Editing a nanobody against a secretion activating protein from Oscillatoriales

This site poses a problem of mixed chemistry: its helices and loops place aromatic and aliphatic side chains beside charged groups and exposed backbone. A binder has to cover the nonpolar surface while giving partners to the polar groups it buries. The target is a secretion activating protein from Oscillatoriales, possibly a single domain of it, and the binder is a 123-residue nanobody. All structures and binding changes are computational predictions, and none is confirmed by measurement.

Target sequence: MSEYPEAFKTALKFTLKWEAGVGDPRDLAGTVNYGISQPTYDTYLRGKNLPSKSVLQITQSEVEQVYYEQYWKPCLADLMVLPLAVAHFDTAVNFSVRGSLEFLQEAIGGLTVDGNFGAKSKTALEKANNLQTAQRYCQGRIDYRYQRVKANPSQEIFLAGWLRRDQDLLRYVNELGGLTTPKPTPKPVSQTEIFSKIEQAIRLLQEAVDLLKKQ

Starting nanobody: QVQLVESGGGLVQAGGSLRLSCTASGRTISDFNMAWFRQAPGKERDRVSAIYPDGSSTWYHDSVKGRFTISRDNAKNTVYLQMNSLKPEDTAVYYCAAAENMGKYGAEYYEYWGQGTQVTVSS

The predicted pose of the binder on its target:
Amino acid sequence: MSEYPEAFKTALKFTLKWEAGVGDPRDLAGTVNYGISQPTYDTYLRGKNLPSKSVLQITQSEVEQVYYEQYWKPCLADLMVLPLAVAHFDTAVNFSVRGSLEFLQEAIGGLTVDGNFGAKSKTALEKANNLQTAQRYCQGRIDYRYQRVKANPSQEIFLAGWLRRDQDLLRYVNELGGLTTPKPTPKPVSQTEIFSKIEQAIRLLQEAVDLLKKQ
Amino acid sequence: QVQLVESGGGLVQAGGSLRLSCTASGRTISDFNMAWFRQAPGKERDRVSAIYPDGSSTWYHDSVKGRFTISRDNAKNTVYLQMNSLKPEDTAVYYCAAAENMGKYGAEYYEYWGQGTQVTVSS
Repeated sequence: MSEYPEAFKTALKFTLKWEAGVGDPRDLAGTVNYGISQPTYDTYLRGKNLPSKSVLQITQSEVEQVYYEQYWKPCLADLMVLPLAVAHFDTAVNFSVRGSLEFLQEAIGGLTVDGNFGAKSKTALEKANNLQTAQRYCQGRIDYRYQRVKANPSQEIFLAGWLRRDQDLLRYVNELGGLTTPKPTPKPVSQTEIFSKIEQAIRLLQEAVDLLKKQ
Repeated sequence: QVQLVESGGGLVQAGGSLRLSCTASGRTISDFNMAWFRQAPGKERDRVSAIYPDGSSTWYHDSVKGRFTISRDNAKNTVYLQMNSLKPEDTAVYYCAAAENMGKYGAEYYEYWGQGTQVTVSS
């Protein structure tokens, strides 16, 4: 118990890359640090019988323990090969534990998609615990973002940001599975050329999403 | 899958009061971060108030503090927004929203939305 599984550390590093941003003070009833809200930290402290304190004082050990106990273990990531565990853990954090289990059931196939991950779901996972399921999982996340915009067009303003994270996750899942992904070539460039390269990168990622949807 | 239905909007004189209701179906609101958003014509959708499922935390935008009160009734699967001392600036479509993720606050993290209810405050 003094050290976490290597798969958890790998997954957490990816997720913290996306969760480490500074929260907007106007948006919050409480402070956010390392993607952990004050109410989430309060629950952790109460569960450990520790005094209240600001989430701004959260330690790296506490960050790891919160993510492990409240996301990694409850989402059952210990049952999964590394690429699938990384995709699933990030989804538990970005959506919810229950929502992540729905994405998992959809990716496995042949299951009722209800977030209740019982014996039938676990048995089906044993047969589908592989890179291909992780890829389908990531595509399911991407497809869901489009479904949200279709159902609520006012959400289109978030689509680009959602797809950046989801496509980075798919890229990372492929990397963990031993697949090679293209990377942009850095060079000293003018401001206009920089914007053009950024737009090209976004377009290429969108095209990759479209190709995956055709599988 | 959750459906949210708002009610209680309408036309009211400045200084008046309205109570908005948001009834959920499909799942219990006890598992959600519930929020009210509003959107005036030509403006972005802004979070007005939020309430956490354990009932210990509420949040209010500065523009409504002291005038609006959010509450929940888990037995009726309903969230309320009591709006007092209404001003013409409060005129907007009000939306109920739900998020399972307790650590997220932006509109992008709210998965379920109602259809909206119009609130119009005349001078």

Residues are numbered sequentially along each chain, without an antibody numbering scheme. Each design edits the best design so far, initially the starting nanobody, and is compared with it.

Swap in R27Y and Y52M, and the nanobody is predicted to bind much more weakly. Before the edits, R27 in CDR1 lies near the like charge of target R98, and Y52 in CDR2 rests against target P39. The variant has no reliable pose. Losing a favorable ring-on-proline contact may outweigh any relief of repulsion.

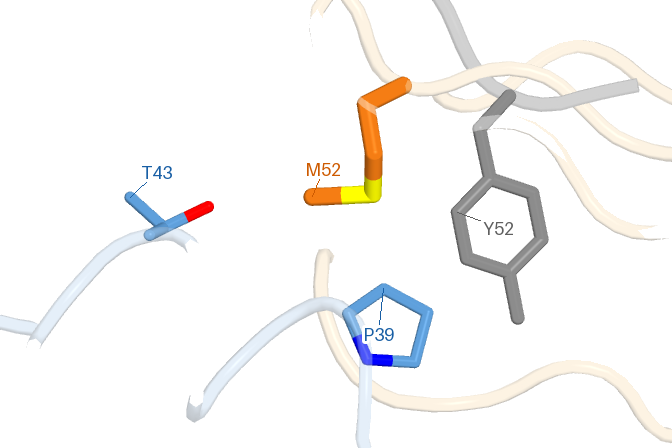
Y52M is shown near target P39 and T43, with the old side chain gray, the new one orange and target residues blue. Each close-up shows one of several predicted models, with close polar atoms joined by dashes; only those that persist from model to model count as bonds in the text.

For Y105P with E108K, both in CDR3, the computed result is a large loss of binding. Y105 originally covers target L28, V32 and S37, while E108 lies against target F158 and W162. Proline restricts the backbone and lysine reverses a charge. Either could unsettle the loop, but the model cannot place this binder with confidence.

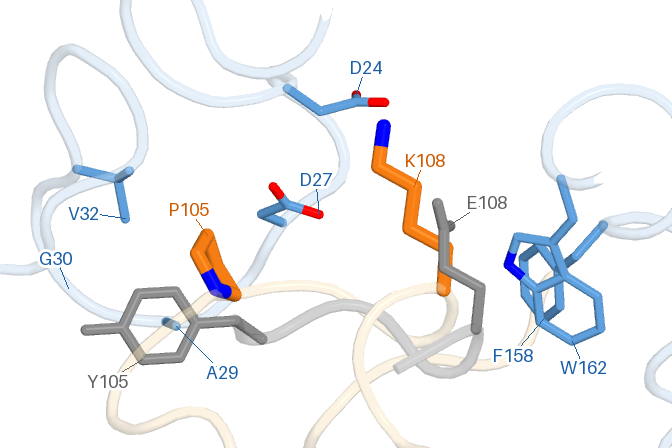
Y105P and E108K are shown with target residues including A29, V32, F158 and W162.

E100K and Y109W in CDR3 render the binder far less sticky in the prediction. E100 had hydrogen bonded to target S96, while Y109 only grazed target N94. No dependable pose emerges, although a lysine near target R98 would plausibly be repelled.

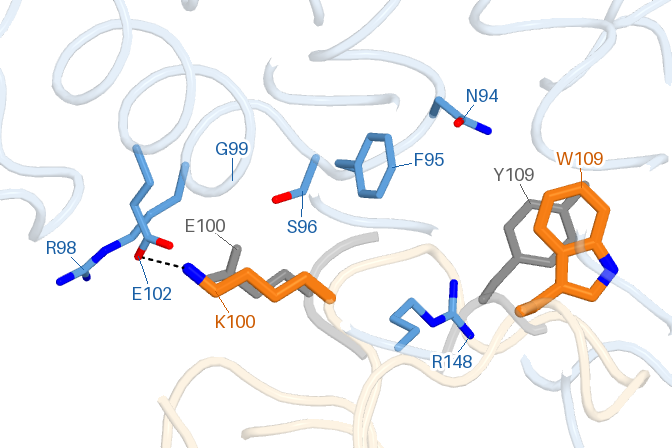
E100K and Y109W are shown with target residues including N94, S96 and R98.

With W59V in CDR2 and E108W, the design is a weaker predicted binder and adopts a different pose. W59 had covered target L28 and A29 and hydrogen bonded to the L28 backbone, a bond that the valine side chain cannot make. V59 instead meets target V22 and L56. W108 lies away from target F158 and W162, against E19 and G21, with backbone bonds to A20 and G21. These new contacts apparently do not replace the old ones.

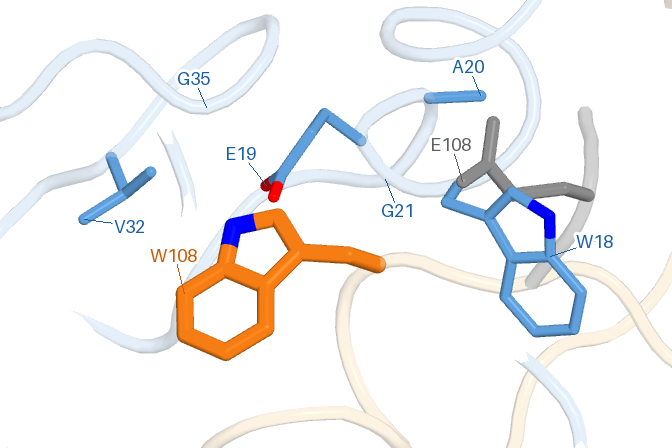
E108W is shown near target E19, A20 and G21, with the old binder laid onto the new pose.

Testing E108I with Y110Q gives a large loss in predicted binding. Both original CDR3 residues have backbone hydrogen bonds with target R148. Such bonds need no particular side chain, so altered packing or loop shape may be responsible, but the pose is too uncertain to tell.

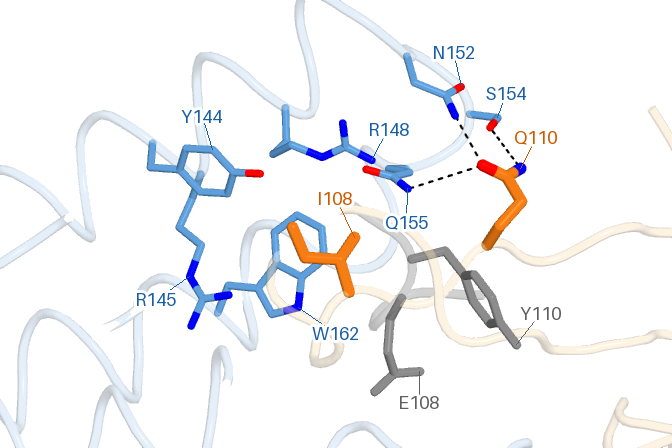
E108I and Y110Q are shown with target residues including R148, Q155 and W162.

R27K and E108G leave the binder with much less predicted affinity and no reliable pose. Lysine keeps the positive charge at position 27, whereas glycine removes the side chain that lay against target F158 and W162, which seems the larger disturbance.

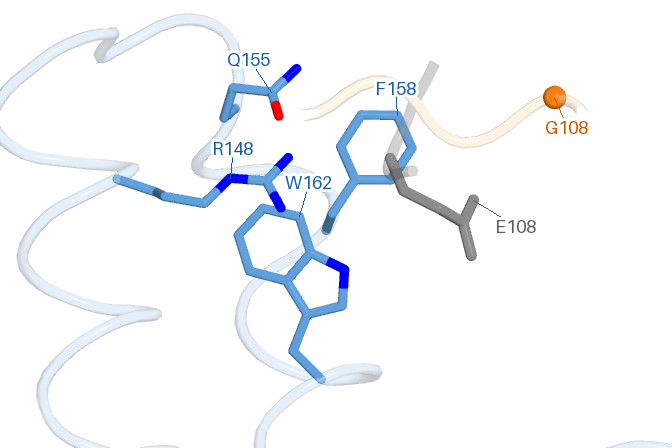
E108G is shown near target R148, Q155, F158 and W162, with the variant laid onto the earlier design's pose.

Introduce M102Q and Y105L in CDR3, and predicted binding strengthens. Position 102 stays peripheral, trading a light touch on target S37 for one on T40. L105 settles against target A29 and G30 in place of the tyrosine's contacts with L28, V32 and S37. A compact aliphatic group may suit these small loop residues, although the edits are not separated. This becomes the best design so far.

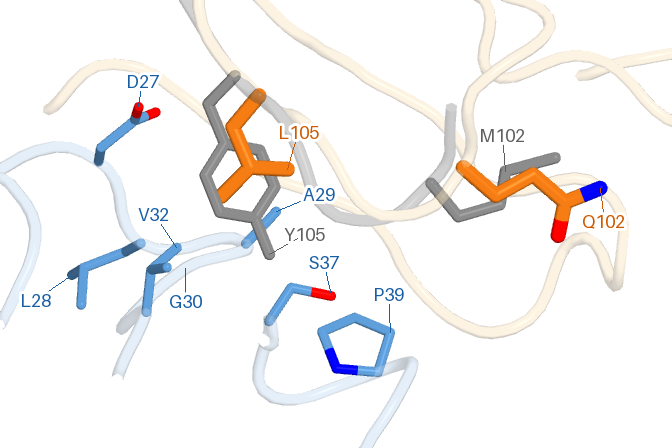
Y105L and M102Q are shown with target residues including A29, G30 and S37.

For L105T with E111Q in CDR3, the calculation gives a loss of binding. The smaller, more polar threonine keeps no steady contact where leucine covered target A29 and G30. Position 111 remains marginal, near target Y144 and R148. Binder E100 gains a hydrogen bond to target S96, evidently too little to compensate.

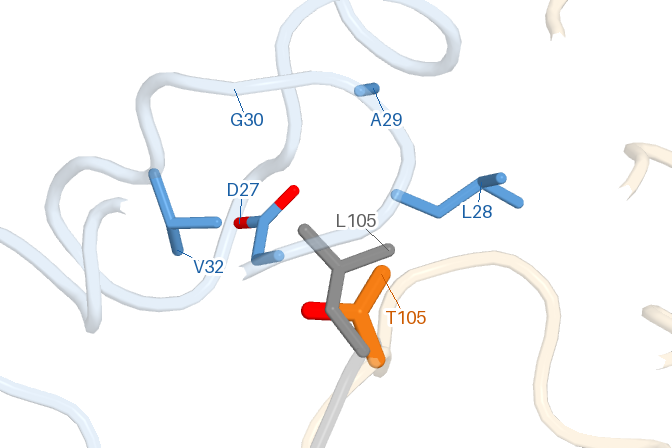
L105T is shown beside target D27, L28, A29, G30 and V32.

E100D and L105I lower the binder's modelled affinity. E100 had formed a salt bridge with target R98, while the shorter aspartate contacts and hydrogen bonds to target S96 without that bridge. I105 touches target G30 but not A29, and binder N101 loses its bond to the target N94 backbone. Shorter reach at position 100 is a plausible cause.

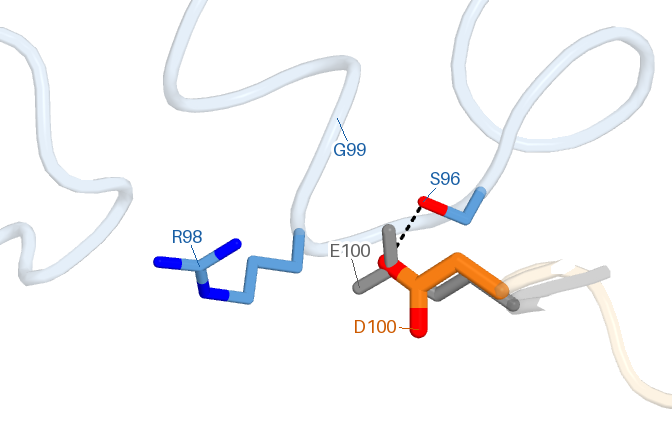
E100D is shown beside target S96, R98 and G99.

Substitute G103N and G106P in CDR3, and the design is predicted to bind about as well as the best design so far. Where glycine barely reached the target, N103 nestles against I36 and T40 and hydrogen bonds to S37, T40 and Y71. P106 only brushes target D27. Binder N101 gains a bond to target Y71 but loses the one to N94. The added contacts bring no net gain, perhaps because proline offsets them, and neither edit is kept.

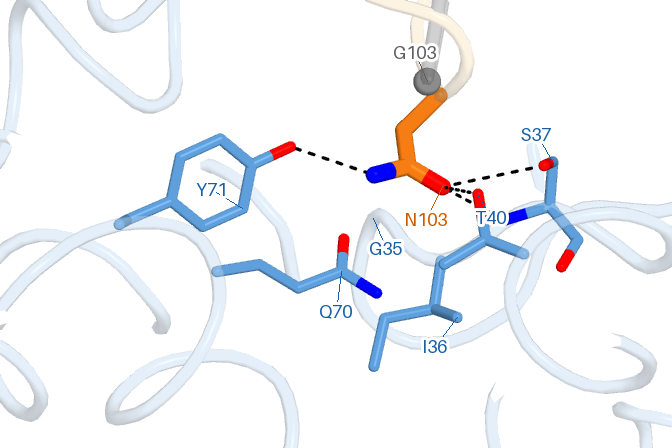
G103N is shown with target residues including I36, S37, T40 and Y71.

When Q102K is paired with G103N, the result is a predicted gain. K102, like the glutamine before it, hardly touches the target. N103 hydrogen bonds to the backbone of target G35 and S37 and to T40 and Y71. Its amide can both donate and accept hydrogen bonds, which suits this polar patch, but the lysine may also contribute. Both edits are carried forward.

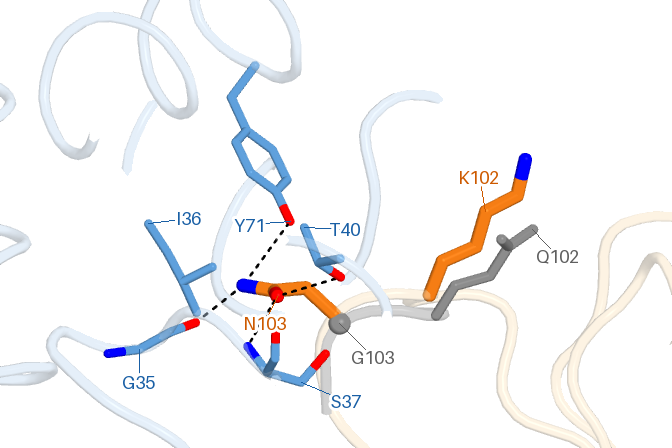
G103N and Q102K are shown with target G35, I36, S37, T40 and Y71.

S56T in CDR2 and G106L make the binder less sticky in the model. Position 56 loses a faint contact with target R46. Unlike the glycine, L106 reaches target D24 and D27, while binder A107 loses its contact with target F158. A nonpolar group is a poor partner for carboxylates and may displace its neighbor.

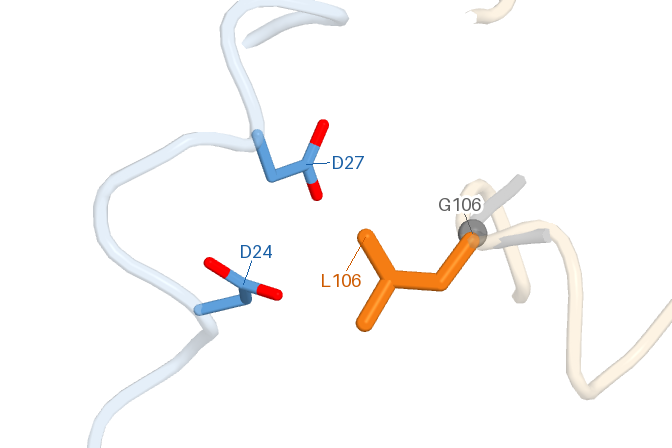
G106L is shown beside target D24 and D27.

Swap in L105I and Y110F, and the nanobody becomes a much stronger predicted binder. I105 rests on target A29, as leucine did. Y110 had only skimmed target R148 and Q155, whereas F110 makes a backbone hydrogen bond to Q155. Binder K102 gains a bond to target Q70, and N101 now pairs backbone to backbone with target F95, though it no longer lies against that residue. The loop may be seated better overall, since the local changes are modest for so large a gain. Both edits are kept, and the earlier loss with L105I now looks more attributable to E100D.

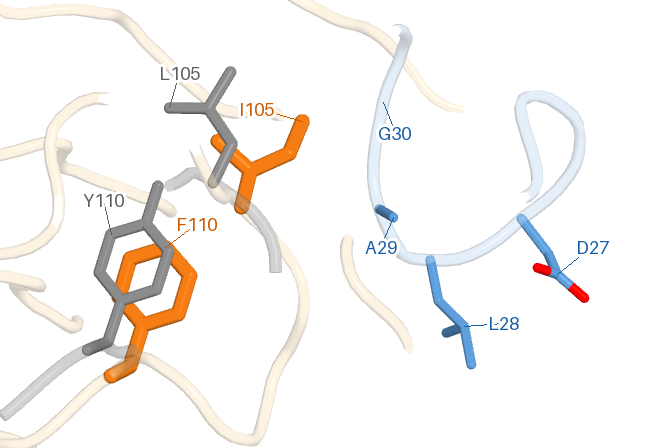
L105I and Y110F are shown, with target D27, L28, A29 and G30 drawn.

For R27F with E108N, computed binding falls sharply and the pose is unresolved. R27 had lain against target R98 despite their like charges, and E108 against target F158 and W162. The shorter asparagine may cover those rings poorly, but the effect of R27F cannot be separated.

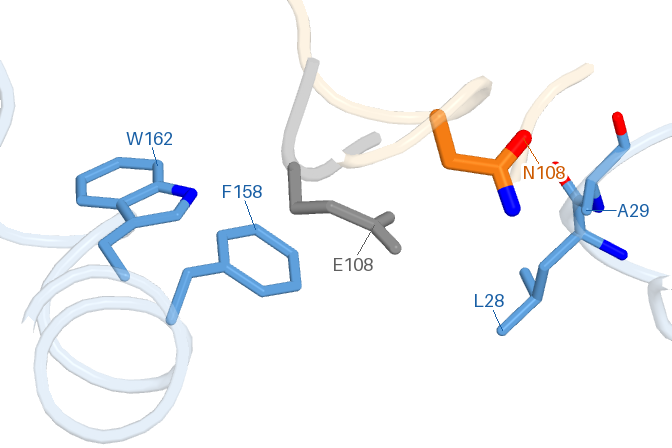
E108N is shown near target L28, A29, F158 and W162, with the variant laid onto the earlier design's pose.

Y52N and N103S greatly reduce predicted affinity, leaving no trustworthy pose. Asparagine lacks the ring that covered target P39, and serine is probably too short to reproduce N103's bonds to target S37, T40 and Y71.

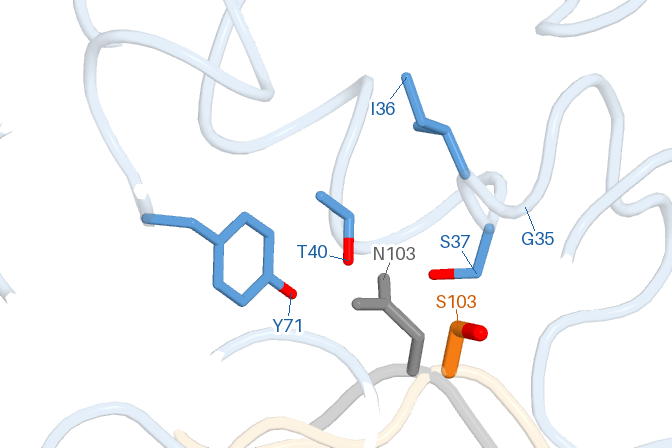
N103S is shown with target G35, I36, S37, T40 and Y71.

Put in G106L and A107P, and the design is expected to bind far more weakly. L106 again meets target D27, where glycine had no steady contact. P107 gives up alanine's contact with target F158 and barely reaches Q155. Binder K102 loses its bond to target Q70, and N101 loses N94 while gaining Y71. These changes suggest a distortion that spreads along CDR3.

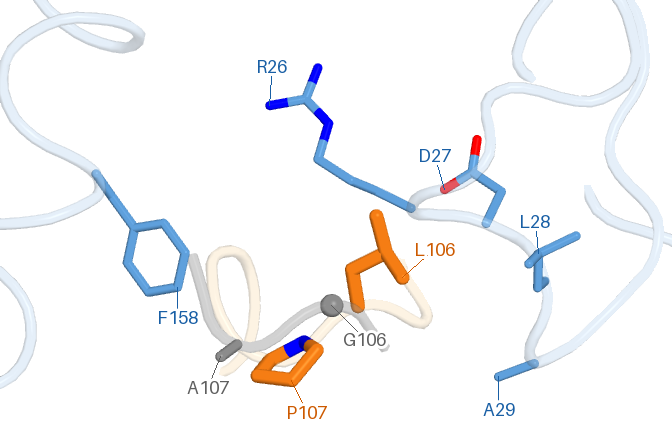
G106L and A107P are shown with target residues including D27 and F158.

R27K with Y109I gives a large predicted loss, with no reliable pose. Lysine keeps the charge but lacks arginine's flat guanidinium group, which may matter against target R98. Y109 scarcely touches target N94, so its contacts offer little explanation, though its ring might support the loop.

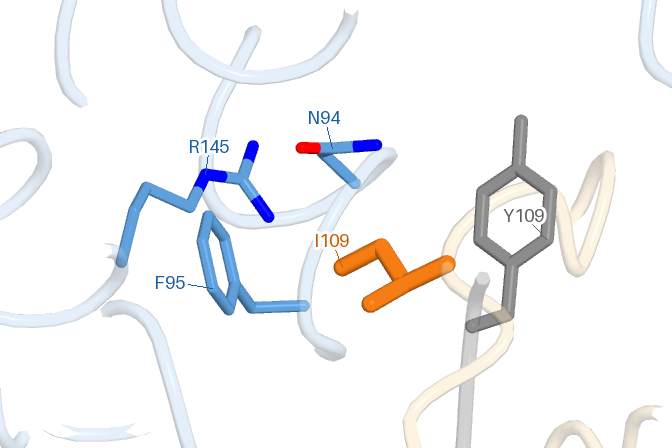
Y109I is shown near target N94, F95 and R145.

E100D and K102I render the binder much less sticky in the prediction, and the pose shifts. E100 had hydrogen bonded to target S96 and the G99 backbone, but D100 only skims S96 and R98. I102 cannot keep lysine's bond to target Q70. Binder N101 also loses its bond to target N94, and N103 slips off target G35 and I36, consistent with a loop that has lost polar anchors.

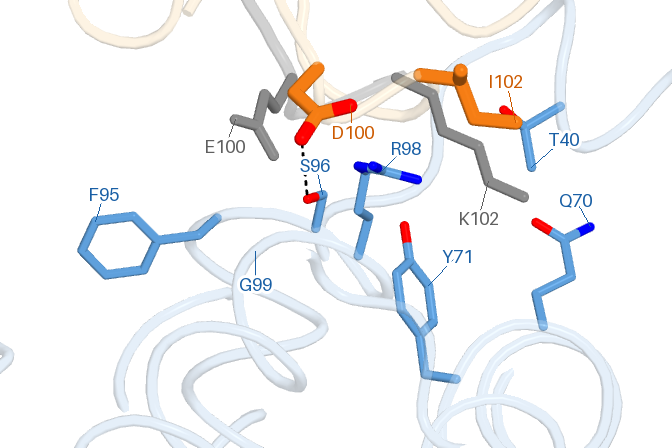
E100D and K102I are shown with target residues including Q70, S96, R98 and G99.

The best design overall carries M102K, G103N, Y105I and Y110F relative to the start. It is predicted to bind far better than the starting nanobody, and its interface is modelled with confidence.

Final nanobody: QVQLVESGGGLVQAGGSLRLSCTASGRTISDFNMAWFRQAPGKERDRVSAIYPDGSSTWYHDSVKGRFTISRDNAKNTVYLQMNSLKPEDTAVYYCAAAENKNKIGAEYFEYWGQGTQVTVSS

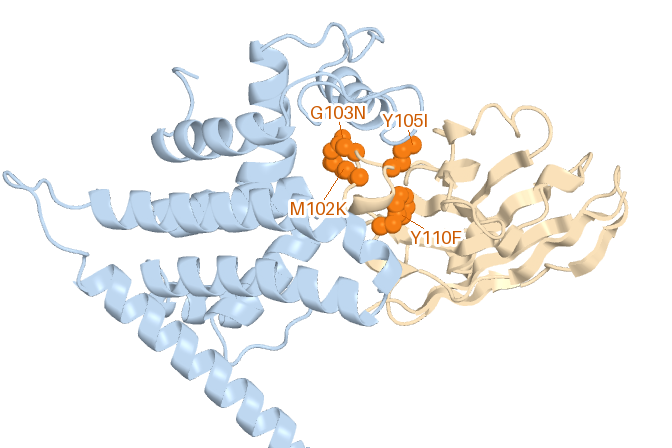
The final complex is shown with the target pale blue, the binder pale orange and side chains that differ from the start as orange spheres.

The predictions favor an interface carried mainly by CDR3, beginning with a polar stretch. Binder E100 reaches target S96 and G99, N101 bonds to the target backbone from V93 to F95, and K102 reaches target Q70. An amide at binder position 103 engages target S37, T40 and Y71, and binder K104 forms a salt bridge with target E19. Further along, the favored binder has an aliphatic side chain at 105 against target A29, glycine at 106, A107 and E108 against target F158 and W162, and phenylalanine at 110 near target Q155. In CDR2, Y52 covers target P39.

The predictions disfavor shortening or reversing the charge of binder E100, placing leucine at 106 beside the target's aspartates, and putting proline at 105 or 107. Every design that replaces binder R27, Y52, E108 or Y109 also has weaker predicted binding. Because the edits come in pairs, these preferences are inferences and do not isolate the effect of any single residue.